Antibody variants against the plasmid stabilization system protein

Target sequence: MVTVAYHPHFEKTIRKISDARVREHVKQQIIKVIENPSTGKPMRYCRKQTREVYIPPFRLSYWYDKRQDTIVFLALYHKDEQ

Starting antibody Fv, numbered sequentially along each chain: VH: QVQLVQSGAEVKKPGSSVKVSCKASGGSVVKTPNSWVRQAPGQGLEWMGWILPLLDYRNYAQKFQGRVIITADESSNTAYMELNSLKSEDTAVYYCAKPDDGMGGLIIIGFGQPLSIWGQGTMVTVSS VL: DIVLTQTPLSLPVSLGDQASISCRSSQSLVRSNGKSSLHWYLQKPGQSPKLLIYKTSNQASGVPDRFSGSGSGTDFTLKISRVEAEDLGVYFCSQAHSRFPFTFGAGTKLELK

Folding the sequences together gives this model.
């Protein structure tokens, strides 16, 4: 298993999801990433080792360094937010 | 510096349930995984399961599936382990244990991280 | 489940002896970073387990230099270069590698001859 890190803001973002079904789905997708960090698509135009998973209506952004066996959850954001 | 203080010893009858509490001080019980490990008298350590409270992600050893419920409560900074349908074989010391909390602006949790912080243990005796 | 087999189960020593405890895993514990999530704990009589060595070879905080860990794959060793009275107790290896459940070895009792 990998080492996982995140900012307290990431925790708060998950807690702000009001729909219980959506919140549970988001949590399950985060668990899948923890269990298999290569699941997310590499970002072509982002920092190296950044990956993303689409969890409608959100996107989960995370950094994964295989050398350090470490994930950093960066953001959970709504695609349409401006 | 982080301490885990568990609830007191319990004597239970077969078929009943027990709920052991594990209160953290000097750190957080909800920021990192919280594990439960038991030790029967004169025996080794047996991992029962854990919870990652952020995700409400639980995993139990197959032996305890359907009998154990592990929870965490942020407001009281307390984790709980409930074991149902008790048998004489469940007589043991029950430990809560966790890795260190994170540092700086990051919260660090590790699947596969060592259990660096242990509670004092709770003796649960199951007898007729 | 990953089974950890410790040998010996009992290790009688004199103070000042070198002691060596083996832990063998039923499955390879290889990680991408080269270190396995194989940990060592000491349980003294009447106490909770205490972390000694984590991820094969790293000493936990406050652990004396006489304790060292080594190994890879399926075979792991804890060594004590000079046994002191405070080192007596039961030693457990544990794994938290890649899937549940996490498991412990049966323990090795380090005791005086």
């Amino acid at each position: 298993m990998v080492t996982v890190a995140y900012h307290p803001h990431f925790e708060k973002t998950i807690r702000k999801i009001s729909d219980a079904r959506v919140r549970e789905h988001v949590k399950q997708q985060i668990i899948k990433v923890i269990e298999n960090p290569s699941t997310g698509k590499p970002m072509r135009y982002c920092r190296k080792q950044t990956r993303e998973v689409y969890i409608p209506p959100f996107r989960l952004s995370y950094w994964y360094d295989k050398r350090q066996d470490t994930i950093v959850f960066l953001a959970l954001y709504h695609k349409d937010e401006q | 510096q982080v301490q885990l203080v568990q609830s007191g010893a319990e004597v239970k009858k077969p078929g009943s349930s027990v709920k052991v509490s594990c209160k953290a001080s000097g750190g957080s019980v909800v920021k990192t995984p919280n594990s439960w490990v038991r030790q029967a008298p004169g025996q080794g350590l047996e991992w029962m399961g854990w919870i990652l409270p952020l995700l409400d992600y639980r995993n139990y050893a197959q032996k305890f599936q359907g009998r154990v419920i592990i929870t965490a409560d942020e407001s009281s900074n307390t984790a709980y382990m409930e074991l149902n349908s008790l048998k004489s074989e469940d007589t043991a010391v029950y430990y809560c244990a966790k890795p260190d909390d994170g540092m700086g602006g990051l919260i660090i949790i590790g699947f596969g991280q060592p259990l660096s912080i242990w509670g004092q243990g709770t003796m649960v005796t199951v007898s007729s | 489940d990953i089974v950890l087999t410790q040998t010996p189960l009992s290790l009688p020593v004199s103070l000042g002896d070198q002691a060596s405890i083996s832990c063998r895993s039923s499955q390879s514990l290889v990680r991408s970073n080269g270190k396995s999530s194989l940990h060592w704990y000491l349980q003294k009589p009447g106490q909770s387990p205490k972390l000694l060595i984590y991820k094969t070879s790293n000493q936990a905080s406050g652990v004396p230099d006489r304790f060292s860990g080594s190994g890879s794959g399926t075979d792991f060793t804890l060594k004590i270069s000079r046994v002191e009275a405070e080192d007596l107790g039961v030693y457990f290896c544990s794994q938290a590698h890649s899937r549940f459940p996490f498991t412990f070895g049966a323990g090795t009792k380090l005791e005086l001859k």

Every structure and binding outcome described here is a computational prediction, not a measurement.

Q: Heavy-chain V30 in CDR-H1 has no steady target contact, while heavy-chain I109 in CDR-H3 hydrogen-bonds backbone to backbone with target V4 and lies against V4 and Y6. What does V30Y/I109M do?

A: It brings a large predicted gain and becomes the reference. Y30 rests against target R15, and M109 keeps the old contacts while reaching target F73. An aromatic ring suits arginine's flat, charged end, and flexible methionine can extend farther among hydrophobic residues. Either substitution or both may be responsible.

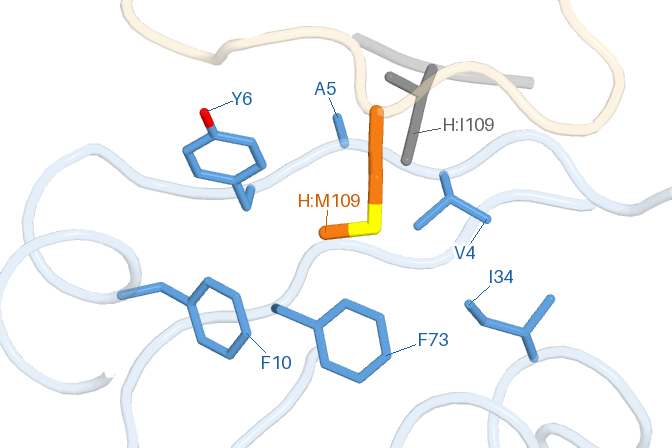
Heavy-chain I109M near target V4, Y6, F10 and F73, with the old side chain gray, the new one orange and target residues blue. Each close-up shows one of several predicted models, with close polar atoms joined by dashes; the text goes by what most predictions agree on, which may be fewer bonds.

Q: Heavy-chain G105 only grazes target P8, and light-chain N33 in CDR-L1 sits against target D69. How does heavy-chain G105L with light-chain N33E fare?

A: The variant ranks worse and is set aside. L105 merely brushes target Y6 and P8, E33 contacts target K66 instead of D69, and heavy-chain I107 loses P8. Replacing glycine may strain the loop, or acidic D69 may repel the glutamate.

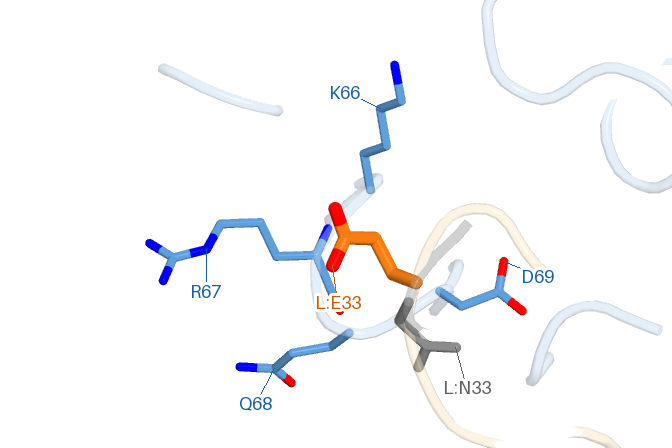
Light-chain N33E with target K66, R67, Q68 and D69.

Q: Light-chain F102 in CDR-L3 touches M1, the target's first residue. What follows from F102I?

A: The ranking is about level, and the reference stays. I102 has no steady target contact, so the ring's touch on M1 appears dispensable.

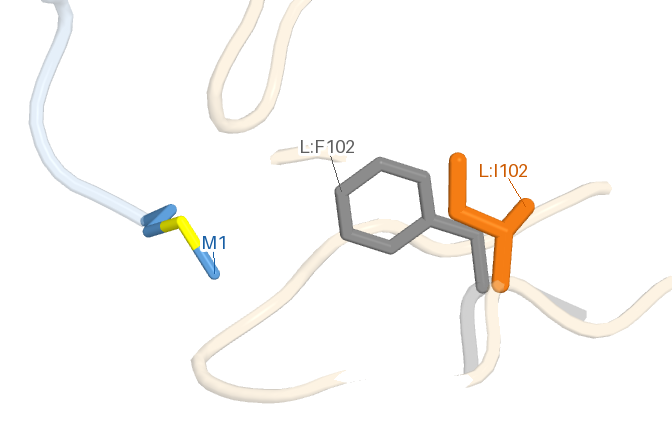
Light-chain F102I with target M1.

Q: Heavy-chain I107 shares a backbone hydrogen bond with target Y6 and leans on Y6 and P8. Light-chain A96 bonds to the backbone of target M1. What about heavy-chain I107T with light-chain A96T?

A: This pair is inferior by the score and is dropped. T107 holds Y6 but loses P8, while T96 loses M1, as does light-chain S37. A looser grip on the target's N-terminus may matter, though the two substitutions cannot be separated here.

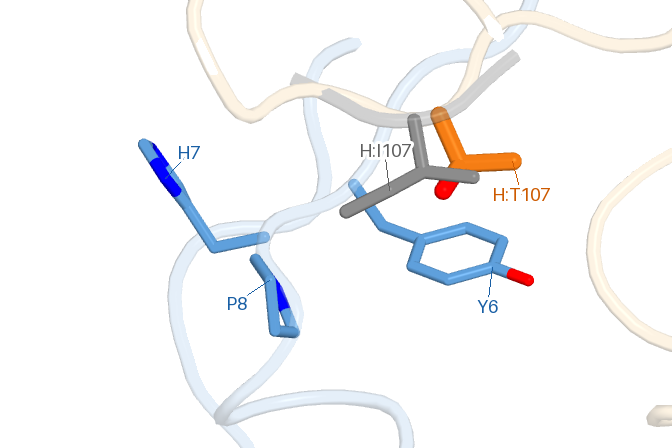
Heavy-chain I107T with target Y6, H7 and P8.

Q: Heavy-chain I108 in CDR-H3 makes only glancing contact with target V4 and A5. How does I108Y compare?

A: It ranks higher and joins V30Y/I109M in the reference. Y108 settles against target A5. Alanine's small side chain leaves room on the strand, and a broad ring probably covers that surface better than isoleucine does.

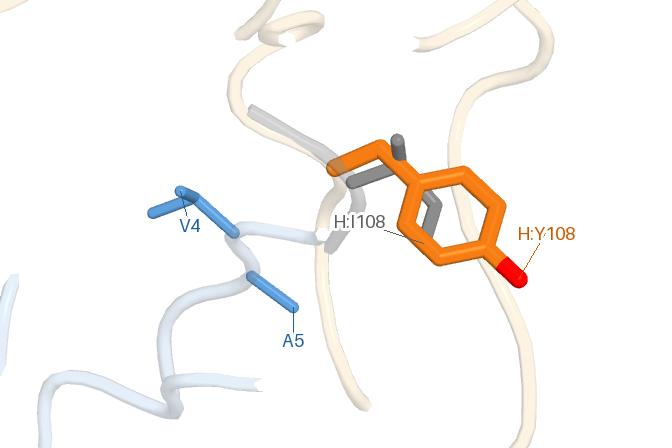
Heavy-chain I108Y with target V4 and A5.

Q: Heavy-chain Y57 in CDR-H2 lies along a target helix at K27 and I31. What happens with Y57W?

A: The prediction hardly moves, so Y57 is kept. W57 also reaches target I30, but heavy-chain L55 trades I30 for target I14, and other contacts shift too. The larger ring seems to redistribute contact without a net benefit.

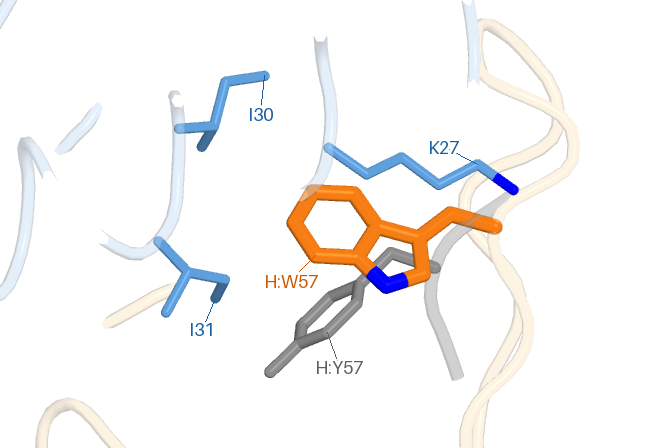
Heavy-chain Y57W with target K27, I30 and I31.

Q: Light-chain K55 in CDR-L2 hydrogen-bonds to target T3. What is the effect of K55D?

A: The result is a predicted loss, and K55 stays. D55 makes no steady target contact. Light-chain R31 picks up hydrogen bonds to target T3 and M1, but light-chain A96, F100 and F102 all let go of M1. The short, acidic side chain probably cannot replace lysine's reach, unsettling the target's N-terminus.

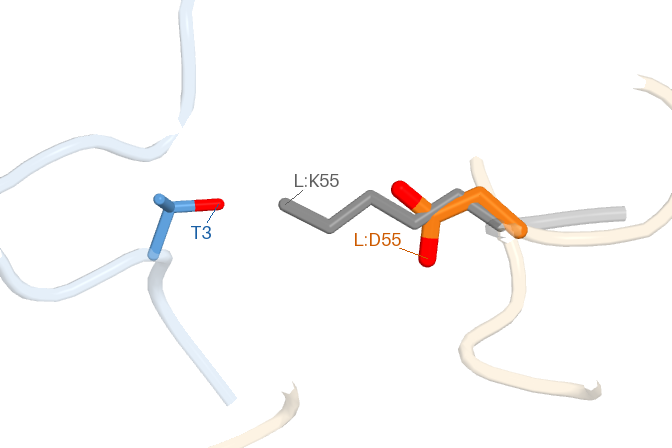
Light-chain K55D with target T3.

Q: Heavy-chain Y30 rests against target R15. Where does Y30M rank?

A: Lower than the reference, which keeps its tyrosine. M30 scarcely reaches R15. This suggests that the arginine is better served by a flat aromatic face, which allows stacking and cation–π attraction, than by a flexible hydrophobic chain.

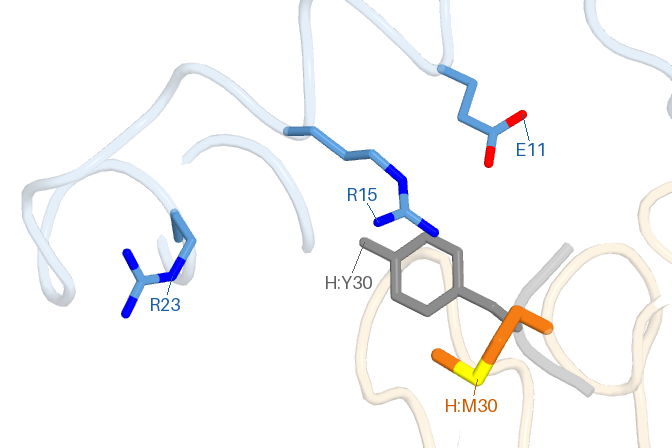
Heavy-chain Y30M with target E11, R15 and R23.

Q: Heavy-chain L54 in CDR-H2 nestles among target Y6, F10, E11 and I14. How does L54M do?

A: It ranks about the same and is not adopted. M54 retains Y6, F10 and I14, while heavy-chain Y30 takes up contact with E11. This largely hydrophobic patch seems to accept either nonpolar side chain, the two being similar in size.

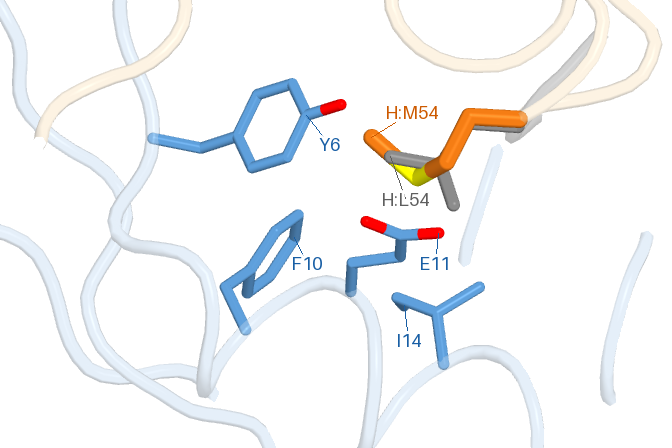
Heavy-chain L54M with target Y6, F10, E11 and I14.

Q: Heavy-chain Y108 covers target A5, and light-chain H97 in CDR-L3 bonds backbone to backbone with target M1. What comes of heavy-chain Y108I with light-chain H97W?

A: The variant is expected to be a much weaker binder and is discarded. I108 again only skims target V4 and A5, and both W97 and light-chain A96 lack the backbone bond to M1. Undoing the earlier gain at 108 likely explains part of the drop, and bulky tryptophan may add to it by displacing M1.

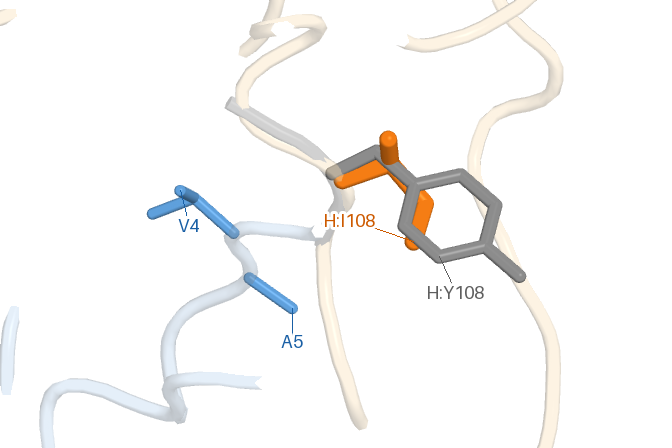
Heavy-chain Y108I with target V4 and A5.

Q: Heavy-chain I107 contacts target Y6 and P8, with a backbone hydrogen bond to Y6. What does I107W bring?

A: There is little change in the score, and I107 remains. W107 keeps the bond and the contact with Y6 but loses P8, while neighboring heavy-chain L106 gains target A5 and Y6. The backbone pairing may count for more here than the side chain's shape.

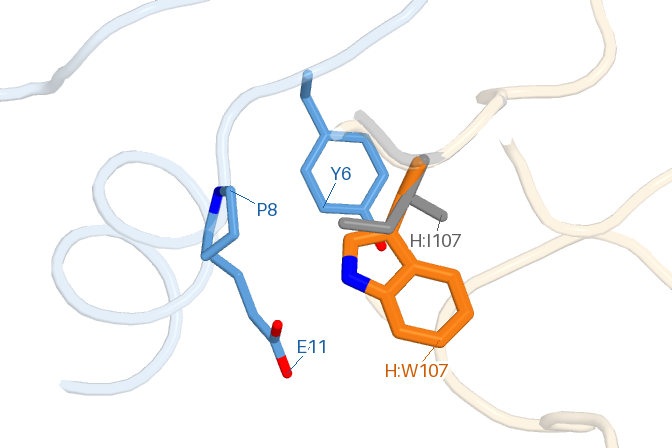
Heavy-chain I107W with target Y6, P8 and E11.

Q: Heavy-chain L54 touches target Y6, F10 and I14, as well as the acidic E11. How does L54K turn out?

A: It ranks far worse and is rejected. The complex can no longer be modelled with confidence, so no new contacts can be described. Since methionine is tolerated, the likely problem is burying a charge in a hydrophobic patch, a cost that nearby E11 apparently does not offset.

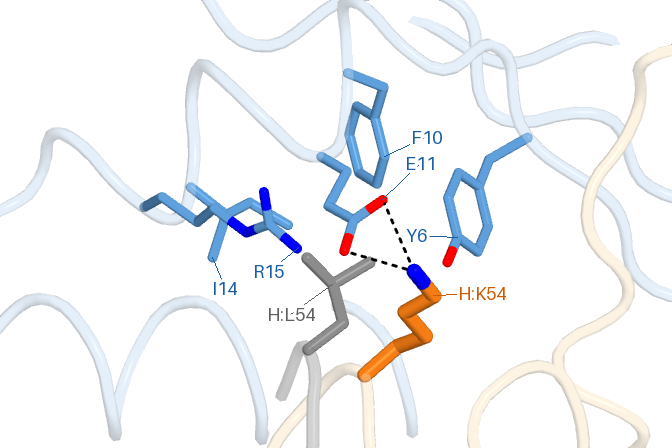
Heavy-chain L54K with target Y6, F10, E11, I14 and R15.

Q: Heavy-chain K31 in CDR-H1 forms a salt bridge with target E11 and hydrogen-bonds through its backbone to target Y6. Heavy-chain I107 contacts Y6 and P8. What does K31R/I107T do?

A: Neither a gain nor a loss is predicted, and the reference holds. R31 preserves lysine's interactions, though it comes close to the like charge of target R15. T107 keeps Y6 and loses P8. Either basic residue seems able to serve E11, and threonine at 107 is not always costly.

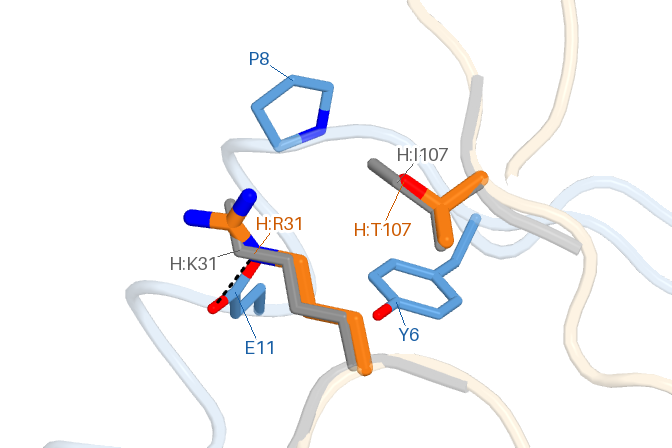
Heavy-chain K31R/I107T with target Y6, P8 and E11.

Q: Light-chain A96 meets target M1 through a backbone bond, and light-chain F102 meets it through its ring. How does A96T/F102I rank?

A: About even with the reference, so neither is carried forward. I102 again loses M1, but this time T96 keeps the backbone bond. That bond's survival may be why this pair fares differently from the earlier one containing A96T, although the partner substitution and the reference also differ.

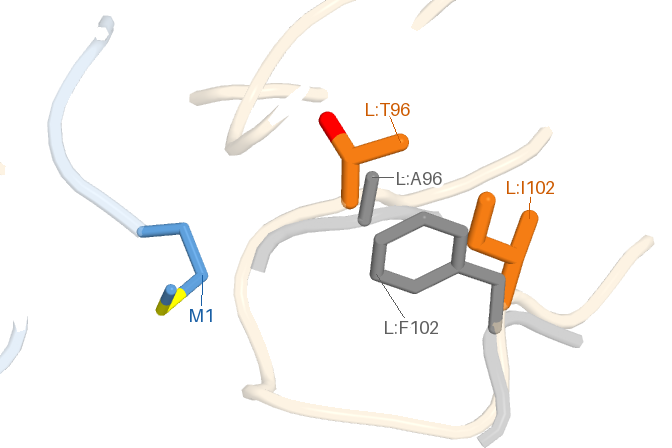
Light-chain A96T/F102I with target M1.

Q: Light-chain S32 in CDR-L1 touches target K66 and hydrogen-bonds to its backbone, while heavy-chain I107 sits against target Y6 and P8. What results from heavy-chain I107T with light-chain S32D?

A: The variant roughly ties with the reference and is not kept. T107 once more holds Y6 without P8, and D32 exchanges the hydrogen bond for a salt bridge with K66. The new charge pair may simply make up for what is lost.

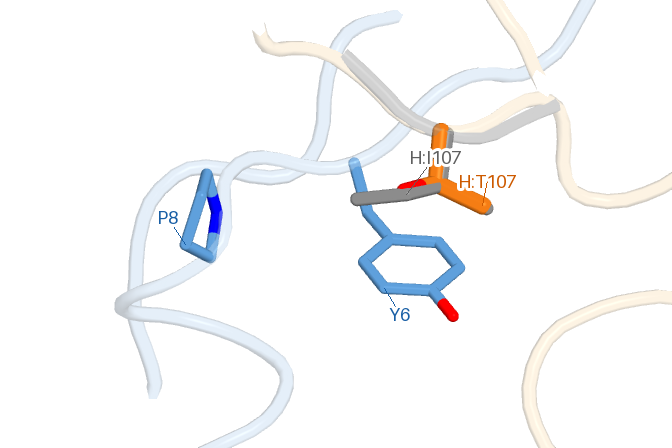
Heavy-chain I107T with target Y6 and P8.

Q: Light-chain R31 in CDR-L1 lies against target M1 and D69 and forms a salt bridge with D69. What happens with R31L?

A: A weaker binder is predicted, so R31 is retained. L31 has only faint contact with either residue, and light-chain A96, F100 and F102 lose M1 as well. Arginine probably does two jobs that leucine cannot, matching the charge of D69 and helping to position M1.

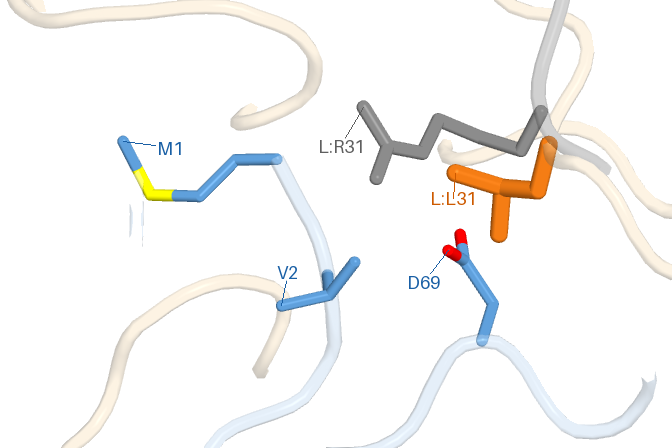
Light-chain R31L with target M1, V2 and D69.

Q: In the reference, heavy-chain M109 bonds to the backbone of target V4 and contacts V4, Y6, F10 and F73. Light-chain S32 hydrogen-bonds to the backbone of target K66. How does heavy-chain M109V with light-chain S32T compare?

A: It ranks lower, leaving the reference in place. V109 keeps V4 and Y6 but falls short of F10 and F73, while T32 loses the hydrogen bond and only brushes K66. Valine probably underfills the aromatic pocket, but the light-chain substitution may share the cost.

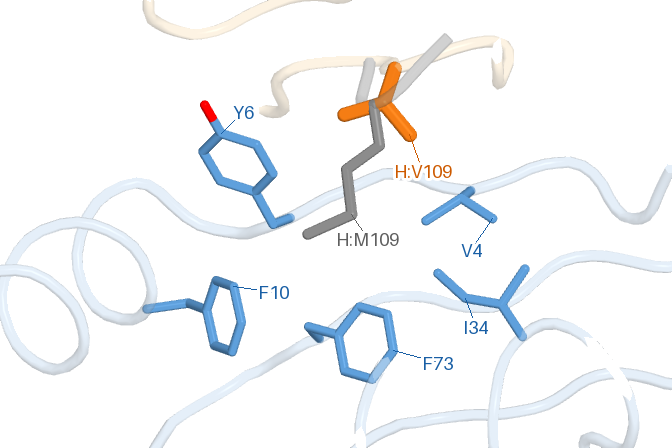
Heavy-chain M109V with target V4, Y6, F10, I34 and F73.

Q: Which design is best overall?

A: The one carrying heavy-chain V30Y/I108Y/I109M, with the light chain unchanged. It ranks far better than the starting antibody, and its interface is predicted with confidence.

Its sequence: VH: QVQLVQSGAEVKKPGSSVKVSCKASGGSVYKTPNSWVRQAPGQGLEWMGWILPLLDYRNYAQKFQGRVIITADESSNTAYMELNSLKSEDTAVYYCAKPDDGMGGLIYMGFGQPLSIWGQGTMVTVSS VL: DIVLTQTPLSLPVSLGDQASISCRSSQSLVRSNGKSSLHWYLQKPGQSPKLLIYKTSNQASGVPDRFSGSGSGTDFTLKISRVEAEDLGVYFCSQAHSRFPFTFGAGTKLELK

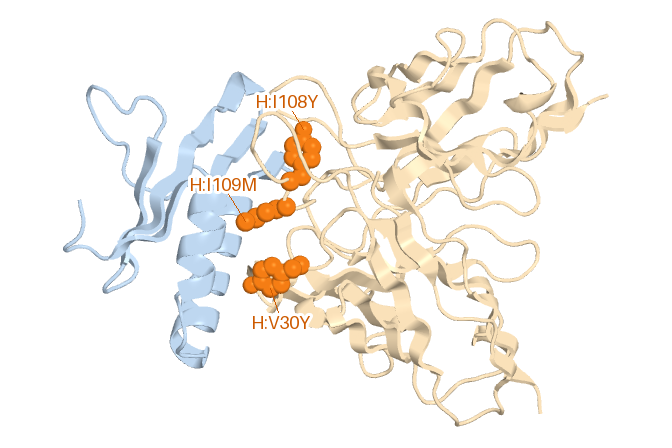
The whole final complex, with the target pale blue, the antibody pale orange and the side chains that differ from the start as orange spheres.

Q: What does this target want from a binder?

A: The predictions favor a CDR-H3 that pairs with the target's first strand, through the backbones of heavy-chain 107 and 109 at target Y6 and V4. Position 107 can take varied side chains. Position 108 does better with an aromatic ring over target A5, and 109 appears to suit a long hydrophobic side chain that reaches target F10 and F73.

Along the target's helices, the predictions favor an aromatic residue at heavy-chain 30 against R15, and leucine or methionine at heavy-chain 54 against F10 and I14. Lysine or arginine at heavy-chain 31 pairs with target E11, and tyrosine suffices at heavy-chain 57.

The light chain holds the target's N-terminus. The modelled preference is for arginine at 31 beside target D69, lysine at 55 reaching target T3, and intact backbone bonds from 96 and 97 to target M1. The ring at light-chain 102 seems optional.

The clearest things to avoid are a positive charge at heavy-chain 54, an acid at light-chain 55 and loss of the light-chain R31 salt bridge. Tryptophan at light-chain 97, valine at heavy-chain 109, leucine at heavy-chain 105 and glutamate at light-chain 33 are also suspect, though each appears only alongside another substitution.